# Substitutions in a minibinder against N-(5'-phosphoribosyl)anthranilate isomerase

The target was N-(5'-phosphoribosyl)anthranilate isomerase from Lentisphaerota.

Target sequence: MHTLIKICGLTNGDDAKFAADAGADLLGFIFAPGSPRKVEPEKVREIVKQLPANVKKVGVFRDAANPEIISIMDLCGLDIVQLHGHETPETAKVLALEYEVWKAIPFTSSAAFAESLKFQDYTQLADSDKQGNDCNWSLAMLTARRRRLFLAGGIAVENAAHAVETVCPAGLDICSGVEKQPGIKDHRKITEIINRIRKADRIQEEIHEKHSF

Starting binder: SEEEREKLKEALRELIEEARELGLDEDEDVQEFIDLFEEDPDEVIDLIPGIDAEYVNAFLDTARKEGGEKGKEGIKAAIKYLLNEFKRARRRR

Folding the sequences together gives this model.
């Protein structure tokens, strides 16, 4: 098993390159208005030029119009659209003609059930909400068994290995948990969390192989 | 399996019972789903992908713990989704 690692909320080239070199599989750039981690498309374009081709670049949007999303994705050379608002399956379907599309869903209430089913054809990201309510890991675990799911919401050095073991997600999305301050990453925390996730994967793989019947 | 099918039907019956207790069957779409399921529960579970008893039961448990308007809204949204998927799938047959 290989848990994918996404480092999100990158605002500068040094942090982005460090995360890629440290072994992140995906890097996220936020274009949502009002985010303390919002970054201008022209800056993201310059950052992406310096990144290795094997790391995936994710554009994070909240309720943006499809033409704006397409323009930013093309300008910056991004791979994946992450829809983080109240977007509809119809919006996702249109974007999916050109891009891989992910849908972020607050897994903080029973509403996640219907939302997860509505978007079952897309990679989903189970998140906390703006009010600080935690992601329901039991519901996330059951969803991850059924469809491709990234786990977000307060993932940090202290809980990342437990998240891998408990939820078994396709990947972890990490933003504030590896920061010094909003939008500025702590490189030591990035190295440490990646090491813990990779160790958790090796342990889970060894356990799985030893339980052959 | 037949056991898994019967468990899913039981979970959906419990979802429907909860909806009735909460008065959600006043909504035309909720009542339509109830009628379709009670008429032919096997057809309903055959045509709606992505659910099983464990998943539905976990959803119900979550909605019950929330209670109030939040729990009601979760149950209503789930049933409306199930109705729409069933009708889409049946139209394609």
């Amino acid at each position: 098993m290989h848990t994918l690692i996404k480092i999100c909320g990158l605002t500068n080239g040094d942090d982005a390159k460090f995360a890629a070199d440290a072994g992140a599989d995906l890097l996220g750039f936020i274009f949502a208005p009002g985010s303390p981690r919002k970054v201008e498309p022209e800056k993201v374009r310059e950052i992406v030029k310096q990144l290795p081709a094997n790391v995936k670049k994710v554009g994070v949007f909240r309720d943006a119009a499809n033409p704006e999303i397409i323009s930013i994705m093309d300008l910056c050379g991004l791979d994946i659209v992450q829809l983080h608002g109240h977007e509809t399956p119809e919006t996702a379907k249109v974007l999916a003609l050109e891009y891989e599309v992910w849908k972020a869903i607050p897994f903080t209430s029973s509403a996640a059930f219907a939302e997860s089913l509505k978007f079952q054809d897309y990679t989903q990201l189970a998140d906390s909400d703006k009010q600080g309510n935690d992601c329901n890991w039991s519901l996330a675990m059951l969803t991850a068994r059924r469809r491709r799911l990234f786990l977000a919401g307060g993932i940090a050095v202290e809980n990342a290995a437990h998240a891998v073991e408990t939820v078994c997600p396709a990947g972890l999305d990490i933003c504030s948990g590896v920061e010094k301050q909003p939008g500025i990453k702590d490189h030591r925390k990035i190295t440490e969390i990646i090491n813990r996730i990779r160790k958790a994967d090796r342990i889970q793989e060894e356990i799985h192989e030893k339980h052959s019947f | 399996s037949e056991e898994e099918r019967e468990k899913l039907k039981e979970a959906l019956r419990e979802l429907i019972e909860e909806a009735r207790e909460l008065g959600l069957d006043e909504d035309e779409d909720v009542q339509e789903f109830i009628d379709l399921f009670e008429e032919d529960p096997d057809e309903v579970i055959d045509l709606i992908p992505g659910i099983d008893a464990e998943y539905v039961n976990a959803f119900l448990d979550t909605a019950r713990k929330e209670g109030g308007e939040k729990g009601k809204e979760g149950i209503k949204a789930a049933i409306k989704y199930l109705l729409n998927e069933f009708k889409r799938a049946r139209r394609r047959r």

All structures and binding outcomes here were computed, with no experimental measurements behind them.

## 1. Positions 58 and 74

After substitution of the binder's alanine 58 to phenylalanine and glycine 74 to leucine, predicted affinity was far lower than for the parent, the best design so far. Ala58 had only grazed the target's Leu142, and Gly74 its Ser110. The candidate could not be placed reliably on the target. Perhaps these helical positions lacked room, though either substitution could have been responsible.

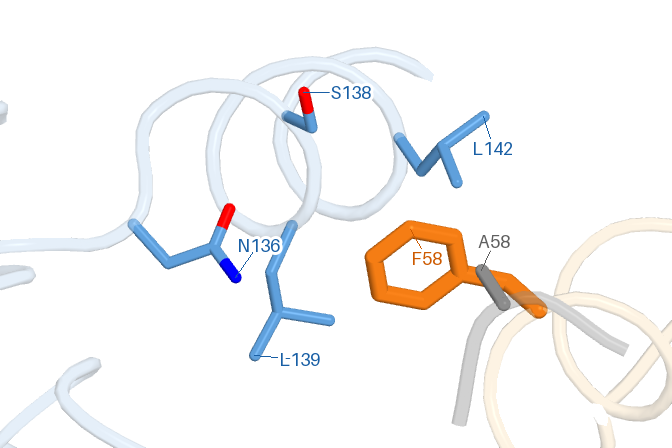
Alanine 58 to phenylalanine near the target's Leu139 and Leu142, with the old side chain gray, the new one orange and target residues blue. Each close-up shows one of several predicted models, with close polar atoms joined by dashes; the text counts only contacts that most of the models share.

## 2. Position 55

For tyrosine 55 to isoleucine, binding was expected to be stronger, and this candidate became the parent. In the binder's fourth helix, Tyr55 had rested against the target's Phe113, Leu142 and Arg146 and hydrogen-bonded to Thr143 and Arg147. Isoleucine kept the packing without the hydrogen bonds, suggesting that a compact hydrophobic group suited this largely nonpolar patch. Elsewhere, the binder's Thr62 reached the target's Leu139, while Ile51 and Ala78 lost their packing against the target.

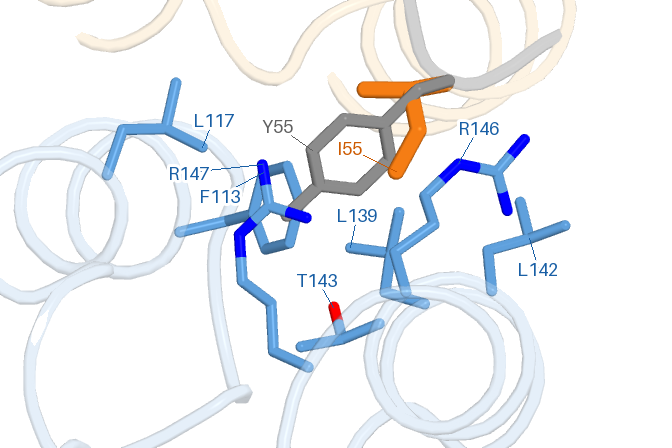
Tyrosine 55 to isoleucine among the target's Phe113, Leu142, Thr143, Arg146 and Arg147.

## 3. Position 66

Engineered into the parent, glutamate 66 to aspartate loosened predicted binding. Both acids touched the target's Ser109 and hydrogen-bonded to the backbone and side chain of Ser110, but aspartate no longer packed against Ser110. Glutamate's extra methylene probably allowed a snugger fit.

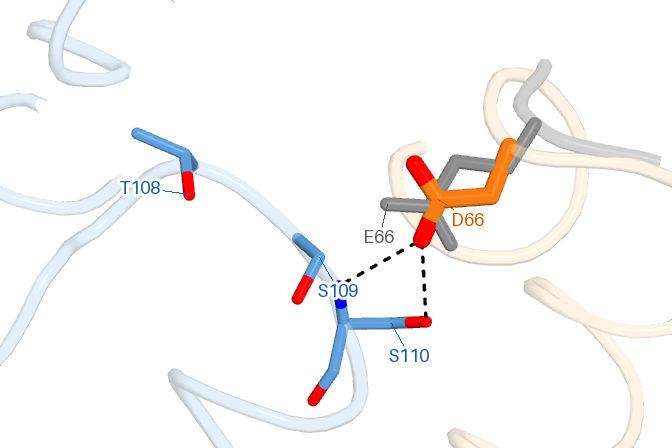
Glutamate 66 to aspartate beside the target's Ser109 and Ser110.

## 4. Positions 54 and 66

Under glutamate 54 to aspartate with glutamate 66 to methionine, computed affinity went down sharply, and no dependable binding arrangement emerged. The binder's Glu54 had lain against the target's Leu142 and formed salt bridges with Arg145 and Arg146. Aspartate has less reach, and methionine cannot reproduce a carboxylate's hydrogen bonds to Ser110, so either change might have hurt.

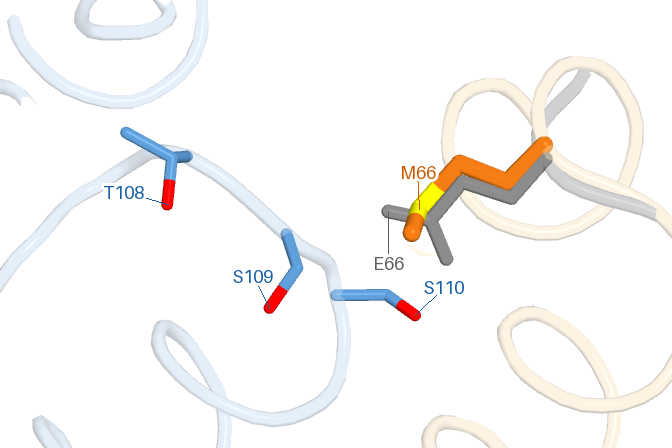
Glutamate 66 to methionine, overlaid on the parent's pose, near the target's Ser109 and Ser110.

## 5. Positions 54 and 66

With glutamate 54 to tyrosine and glutamate 66 to arginine, the modelled interaction was greatly weakened. Again the binder's placement was uncertain. The pair removed both the charge facing the target's arginines and the hydrogen-bond acceptor facing Ser110, a plausible cause, although the effects could not be separated.

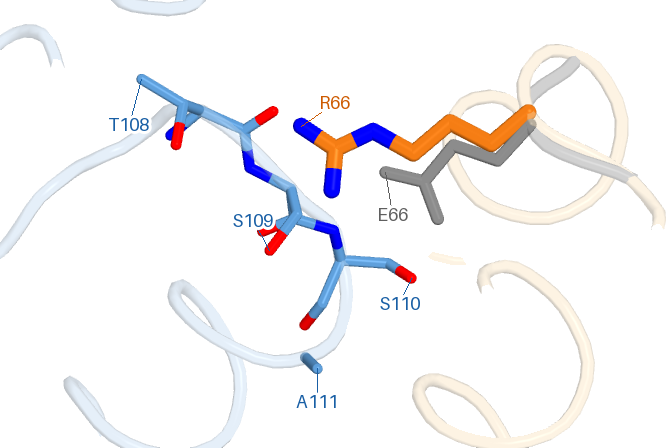
Glutamate 66 to arginine, overlaid on the parent's pose, near the target's Ser109, Ser110 and Ala111.

## 6. Position 54

After glutamate 54 to methionine, predicted affinity was much lower. Methionine still lay against the target's Leu142, but the salt bridges to Arg145 and Arg146 were gone. A new hydrogen bond from the binder's Thr62 to the target's Asn136 did not compensate. This single substitution pointed to the negative charge as Glu54's main contribution.

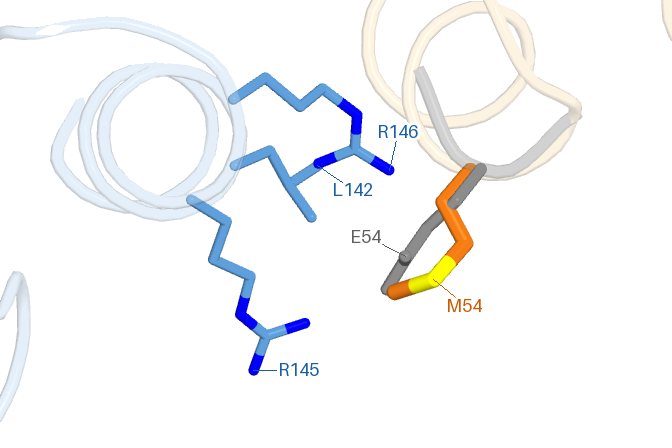
Glutamate 54 to methionine facing the target's Leu142, Arg145 and Arg146.

## 7. Position 78

For alanine 78 to tryptophan, binding was expected to be far weaker than the parent's. From the binder's fifth helix, Ala78 had just brushed the target's Ala114, whereas tryptophan pressed against Ala114 and Leu117. The added contact did not explain the loss; the large indole may have crowded the interface.

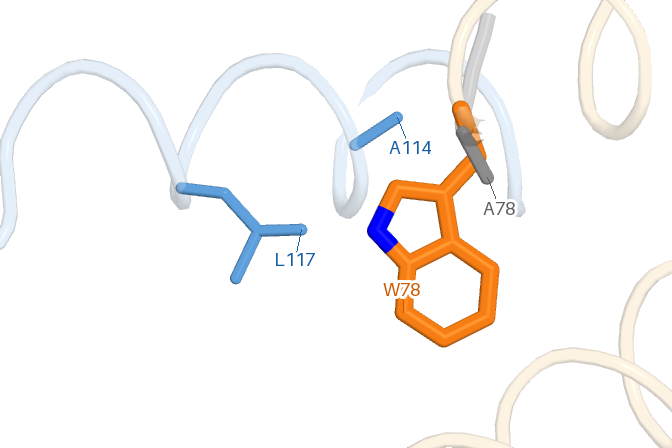
Alanine 78 to tryptophan beside the target's Ala114 and Leu117.

## 8. Positions 50 and 78

Introduced together, glycine 50 to asparagine and alanine 78 to leucine tightened predicted binding, and both were carried forward. In a binder loop, Gly50 had made a backbone hydrogen bond to the target's Arg147; asparagine lost it and only skimmed Gln120. Leu78 made glancing contact with the target's Ala114 and Leu117. These light contacts offered no clear explanation, and neither substitution could be credited alone.

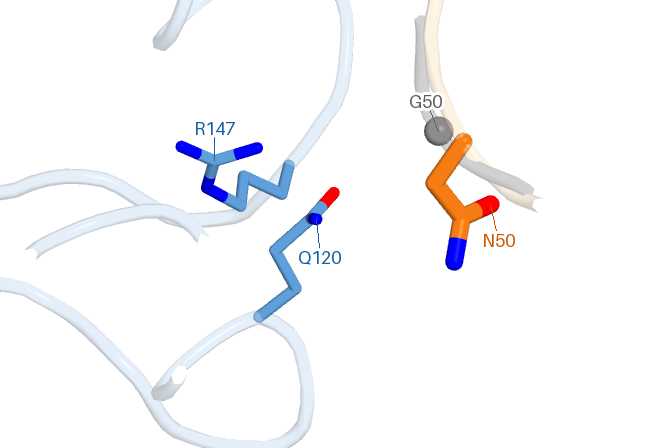
Glycine 50 to asparagine with the target's Gln120 and Arg147.

## 9. Position 54

Under glutamate 54 to lysine, computed affinity fell steeply, and the candidate had no trustworthy position on the target. A positive charge had replaced the acid that paired with the target's Arg145 and Arg146. Attraction presumably became repulsion, consistent with methionine's evidence that the acid mattered.

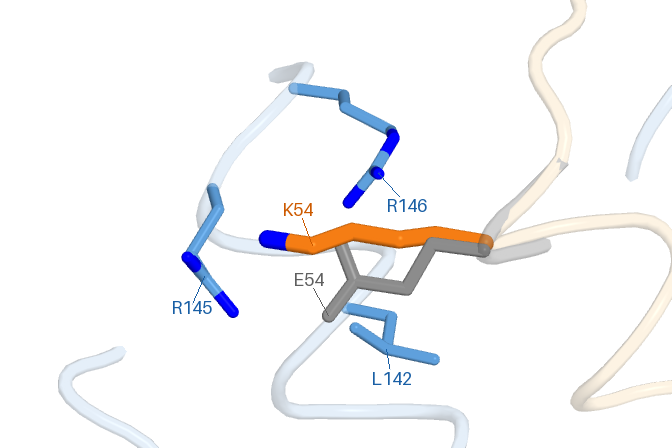
Glutamate 54 to lysine, overlaid on the parent's pose, near the target's Leu142, Arg145 and Arg146.

## 10. Position 59

In the phenylalanine 59 to tyrosine candidate, the predicted interaction was greatly weakened. The parent's Phe59 had rested on the target's Ser110. Tyrosine also reached Phe113 and Ala114 and hydrogen-bonded to the Ser110 backbone, so the contacts alone did not account for the result. Accommodating the hydroxyl may have cost more than its bond returned.

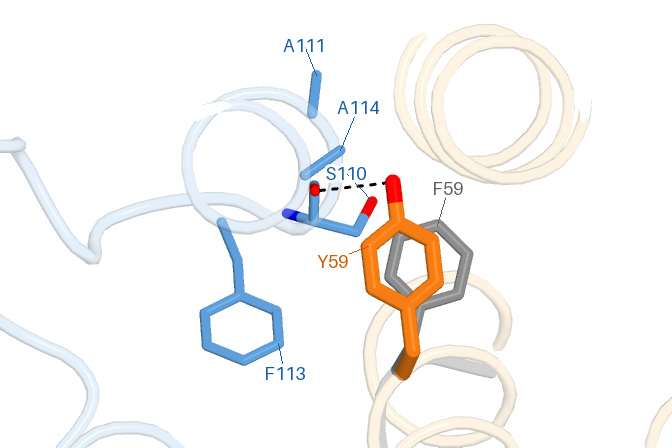
Phenylalanine 59 to tyrosine against the target's Ser110, Phe113 and Ala114.

## 11. Positions 52 and 55

After aspartate 52 to tyrosine and isoleucine 55 to phenylalanine, modelled affinity was far lower. Tyr52, in a binder loop, traded a salt bridge with the target's Arg146 for packing against it and a hydrogen bond to the Leu142 backbone. Phe55 kept Phe113 and Leu142 but touched Thr143 instead of Arg146. The binder's Glu54 also lost its bridge to Arg146. Leaving that arginine without its acidic partners was a likely cost, though neither substitution was tested alone.

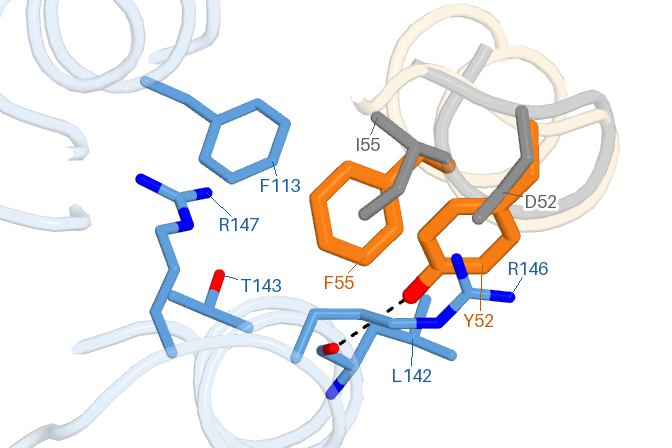
Isoleucine 55 to phenylalanine and aspartate 52 to tyrosine near the target's Phe113, Leu142, Thr143 and Arg146.

## 12. Position 59

For phenylalanine 59 to leucine, binding was expected to be stronger, and the candidate became the parent. Leucine kept the contact with the target's Ser110 and added Phe113 and Ala114, while the binder's Ile55 exchanged Leu142 for Leu117. Tyrosine had touched the same residues as leucine, so the advantage probably lay in a smaller, wholly nonpolar side chain fitting this helix face better.

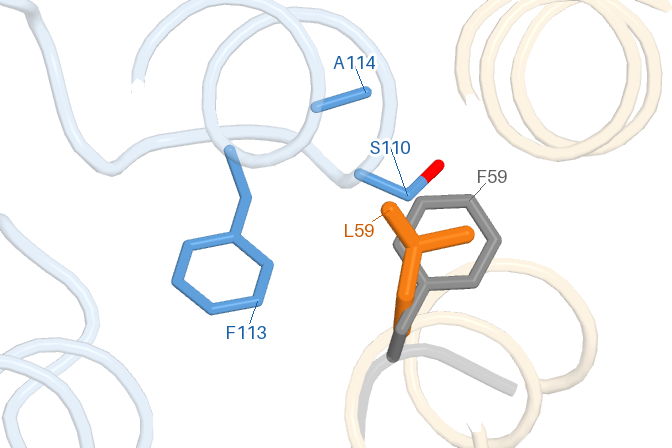
Phenylalanine 59 to leucine against the target's Ser110, Phe113 and Ala114.

## 13. Position 81

Engineered into the parent, tyrosine 81 to glutamate loosened predicted binding considerably. Glutamate still touched the target's Leu117 and Lys118 but lost tyrosine's hydrogen bonds to Gln120 and the Leu117 backbone. The binder shifted, and its Ile55, Leu59 and Glu66 lost packing against Leu117, Ala114 and Ser110, respectively. Tyr81 therefore seemed to steady the wider interface.

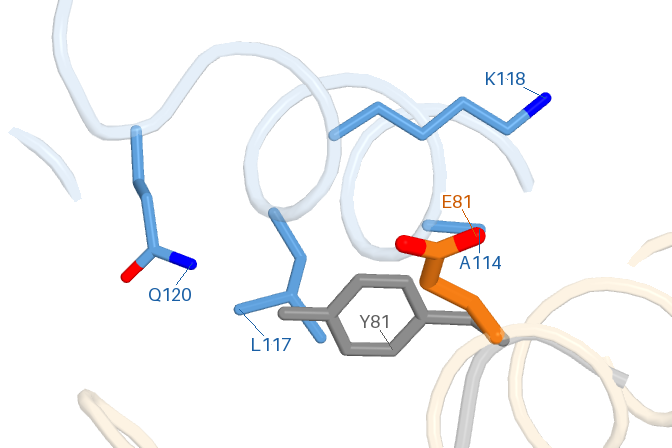
Tyrosine 81 to glutamate beside the target's Leu117, Lys118 and Gln120.

## 14. Positions 59 and 71

Under leucine 59 to arginine with glycine 71 to alanine, computed affinity dropped heavily, and no reliable complex was obtained. Leu59 had fitted against the target's Ser110, Phe113 and Ala114, while Gly71 had scarcely reached Ser110. A long, charged side chain probably suited that patch poorly, but the added methyl at position 71 could also have interfered.

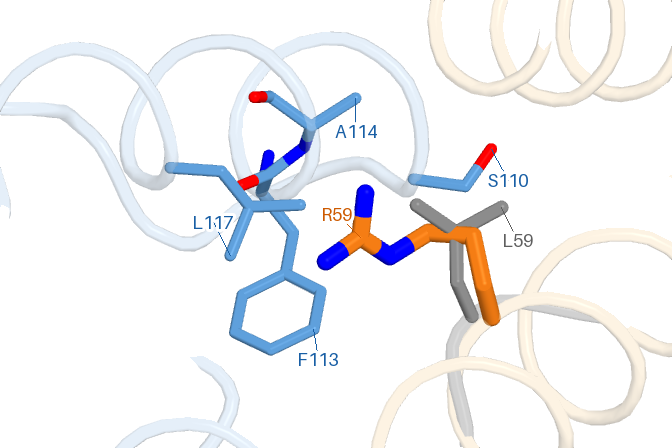
Leucine 59 to arginine, overlaid on the parent's pose, near the target's Ser110, Phe113 and Ala114.

## 15. Position 55

In the isoleucine 55 to histidine candidate, the modelled interaction was much weaker. Histidine retained contact with the target's Phe113 and Arg146 but lost Leu117. Like the original tyrosine, this flat, partly polar side chain appeared to suit the hydrophobic patch less well than isoleucine.

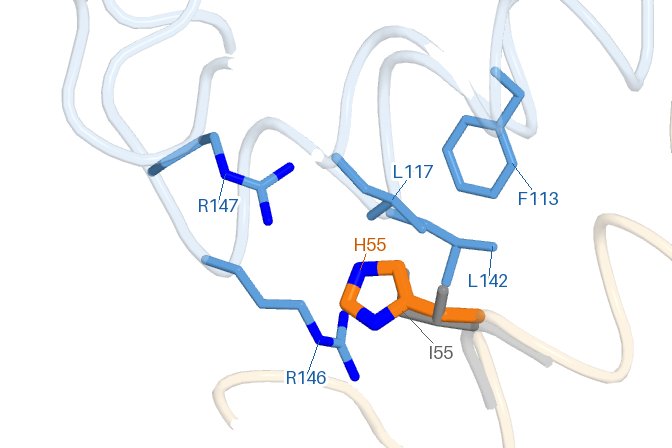
Isoleucine 55 to histidine among the target's Phe113, Leu117 and Arg146.

## 16. Position 59

After leucine 59 to valine, predicted affinity was about the same, and the parent was retained. Valine touched only the target's Phe113, giving up Ser110 and Ala114. Being compact and aliphatic apparently mattered more here than the extent of contact.

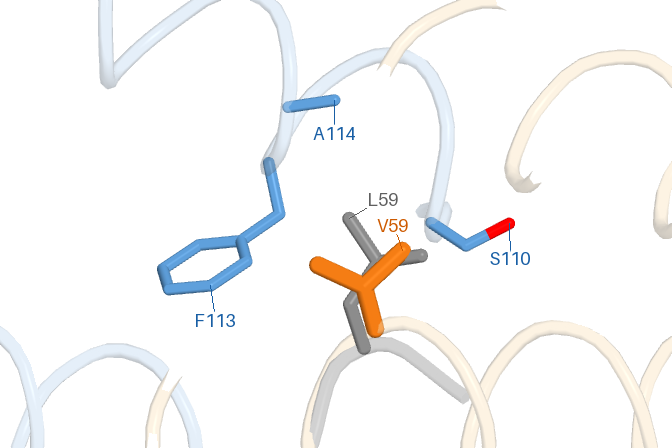
Leucine 59 to valine beside the target's Ser110, Phe113 and Ala114.

## The best design and what the target wants

The best design was candidate 12, carrying glycine 50 to asparagine, tyrosine 55 to isoleucine, phenylalanine 59 to leucine and alanine 78 to leucine. Its interface was modelled with confidence, and it was predicted to bind far better than the starting binder.

Final binder: SEEEREKLKEALRELIEEARELGLDEDEDVQEFIDLFEEDPDEVIDLIPNIDAEIVNALLDTARKEGGEKGKEGIKALIKYLLNEFKRARRRR

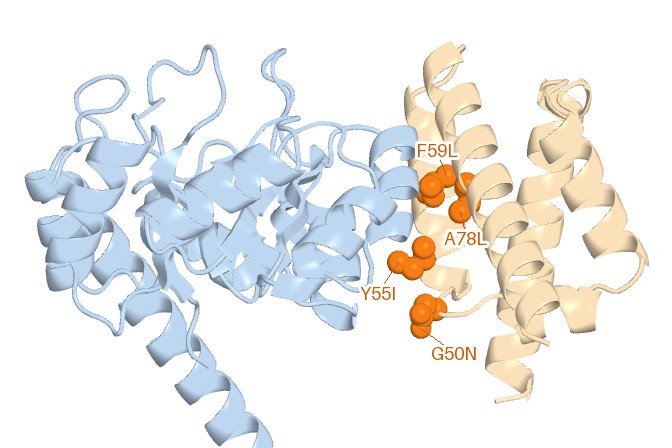
The final complex, with the target pale blue, the binder pale orange and side chains that differ from the start as orange spheres.

The predictions favored compact aliphatic side chains against the target helix bearing Phe113, Ala114 and Leu117: isoleucine at binder position 55, and leucine or valine at 59. Around these, they favored the binder's Glu54 facing Arg145 and Arg146, Glu66 rather than aspartate at Ser109 and Ser110, and Tyr81 hydrogen-bonding to Gln120 and the Leu117 backbone. The binder's Asp52 also paired with Arg146 and its Thr62 rested on Ser110, though neither was varied alone. Asn50 and Leu78 were supported only as a pair.

The predictions argued against removing or reversing the charge at binder position 54, and against histidine at 55, tyrosine at 59, tryptophan at 78 and glutamate at 81. Extra contacts or hydrogen bonds did not by themselves make a better predicted binder.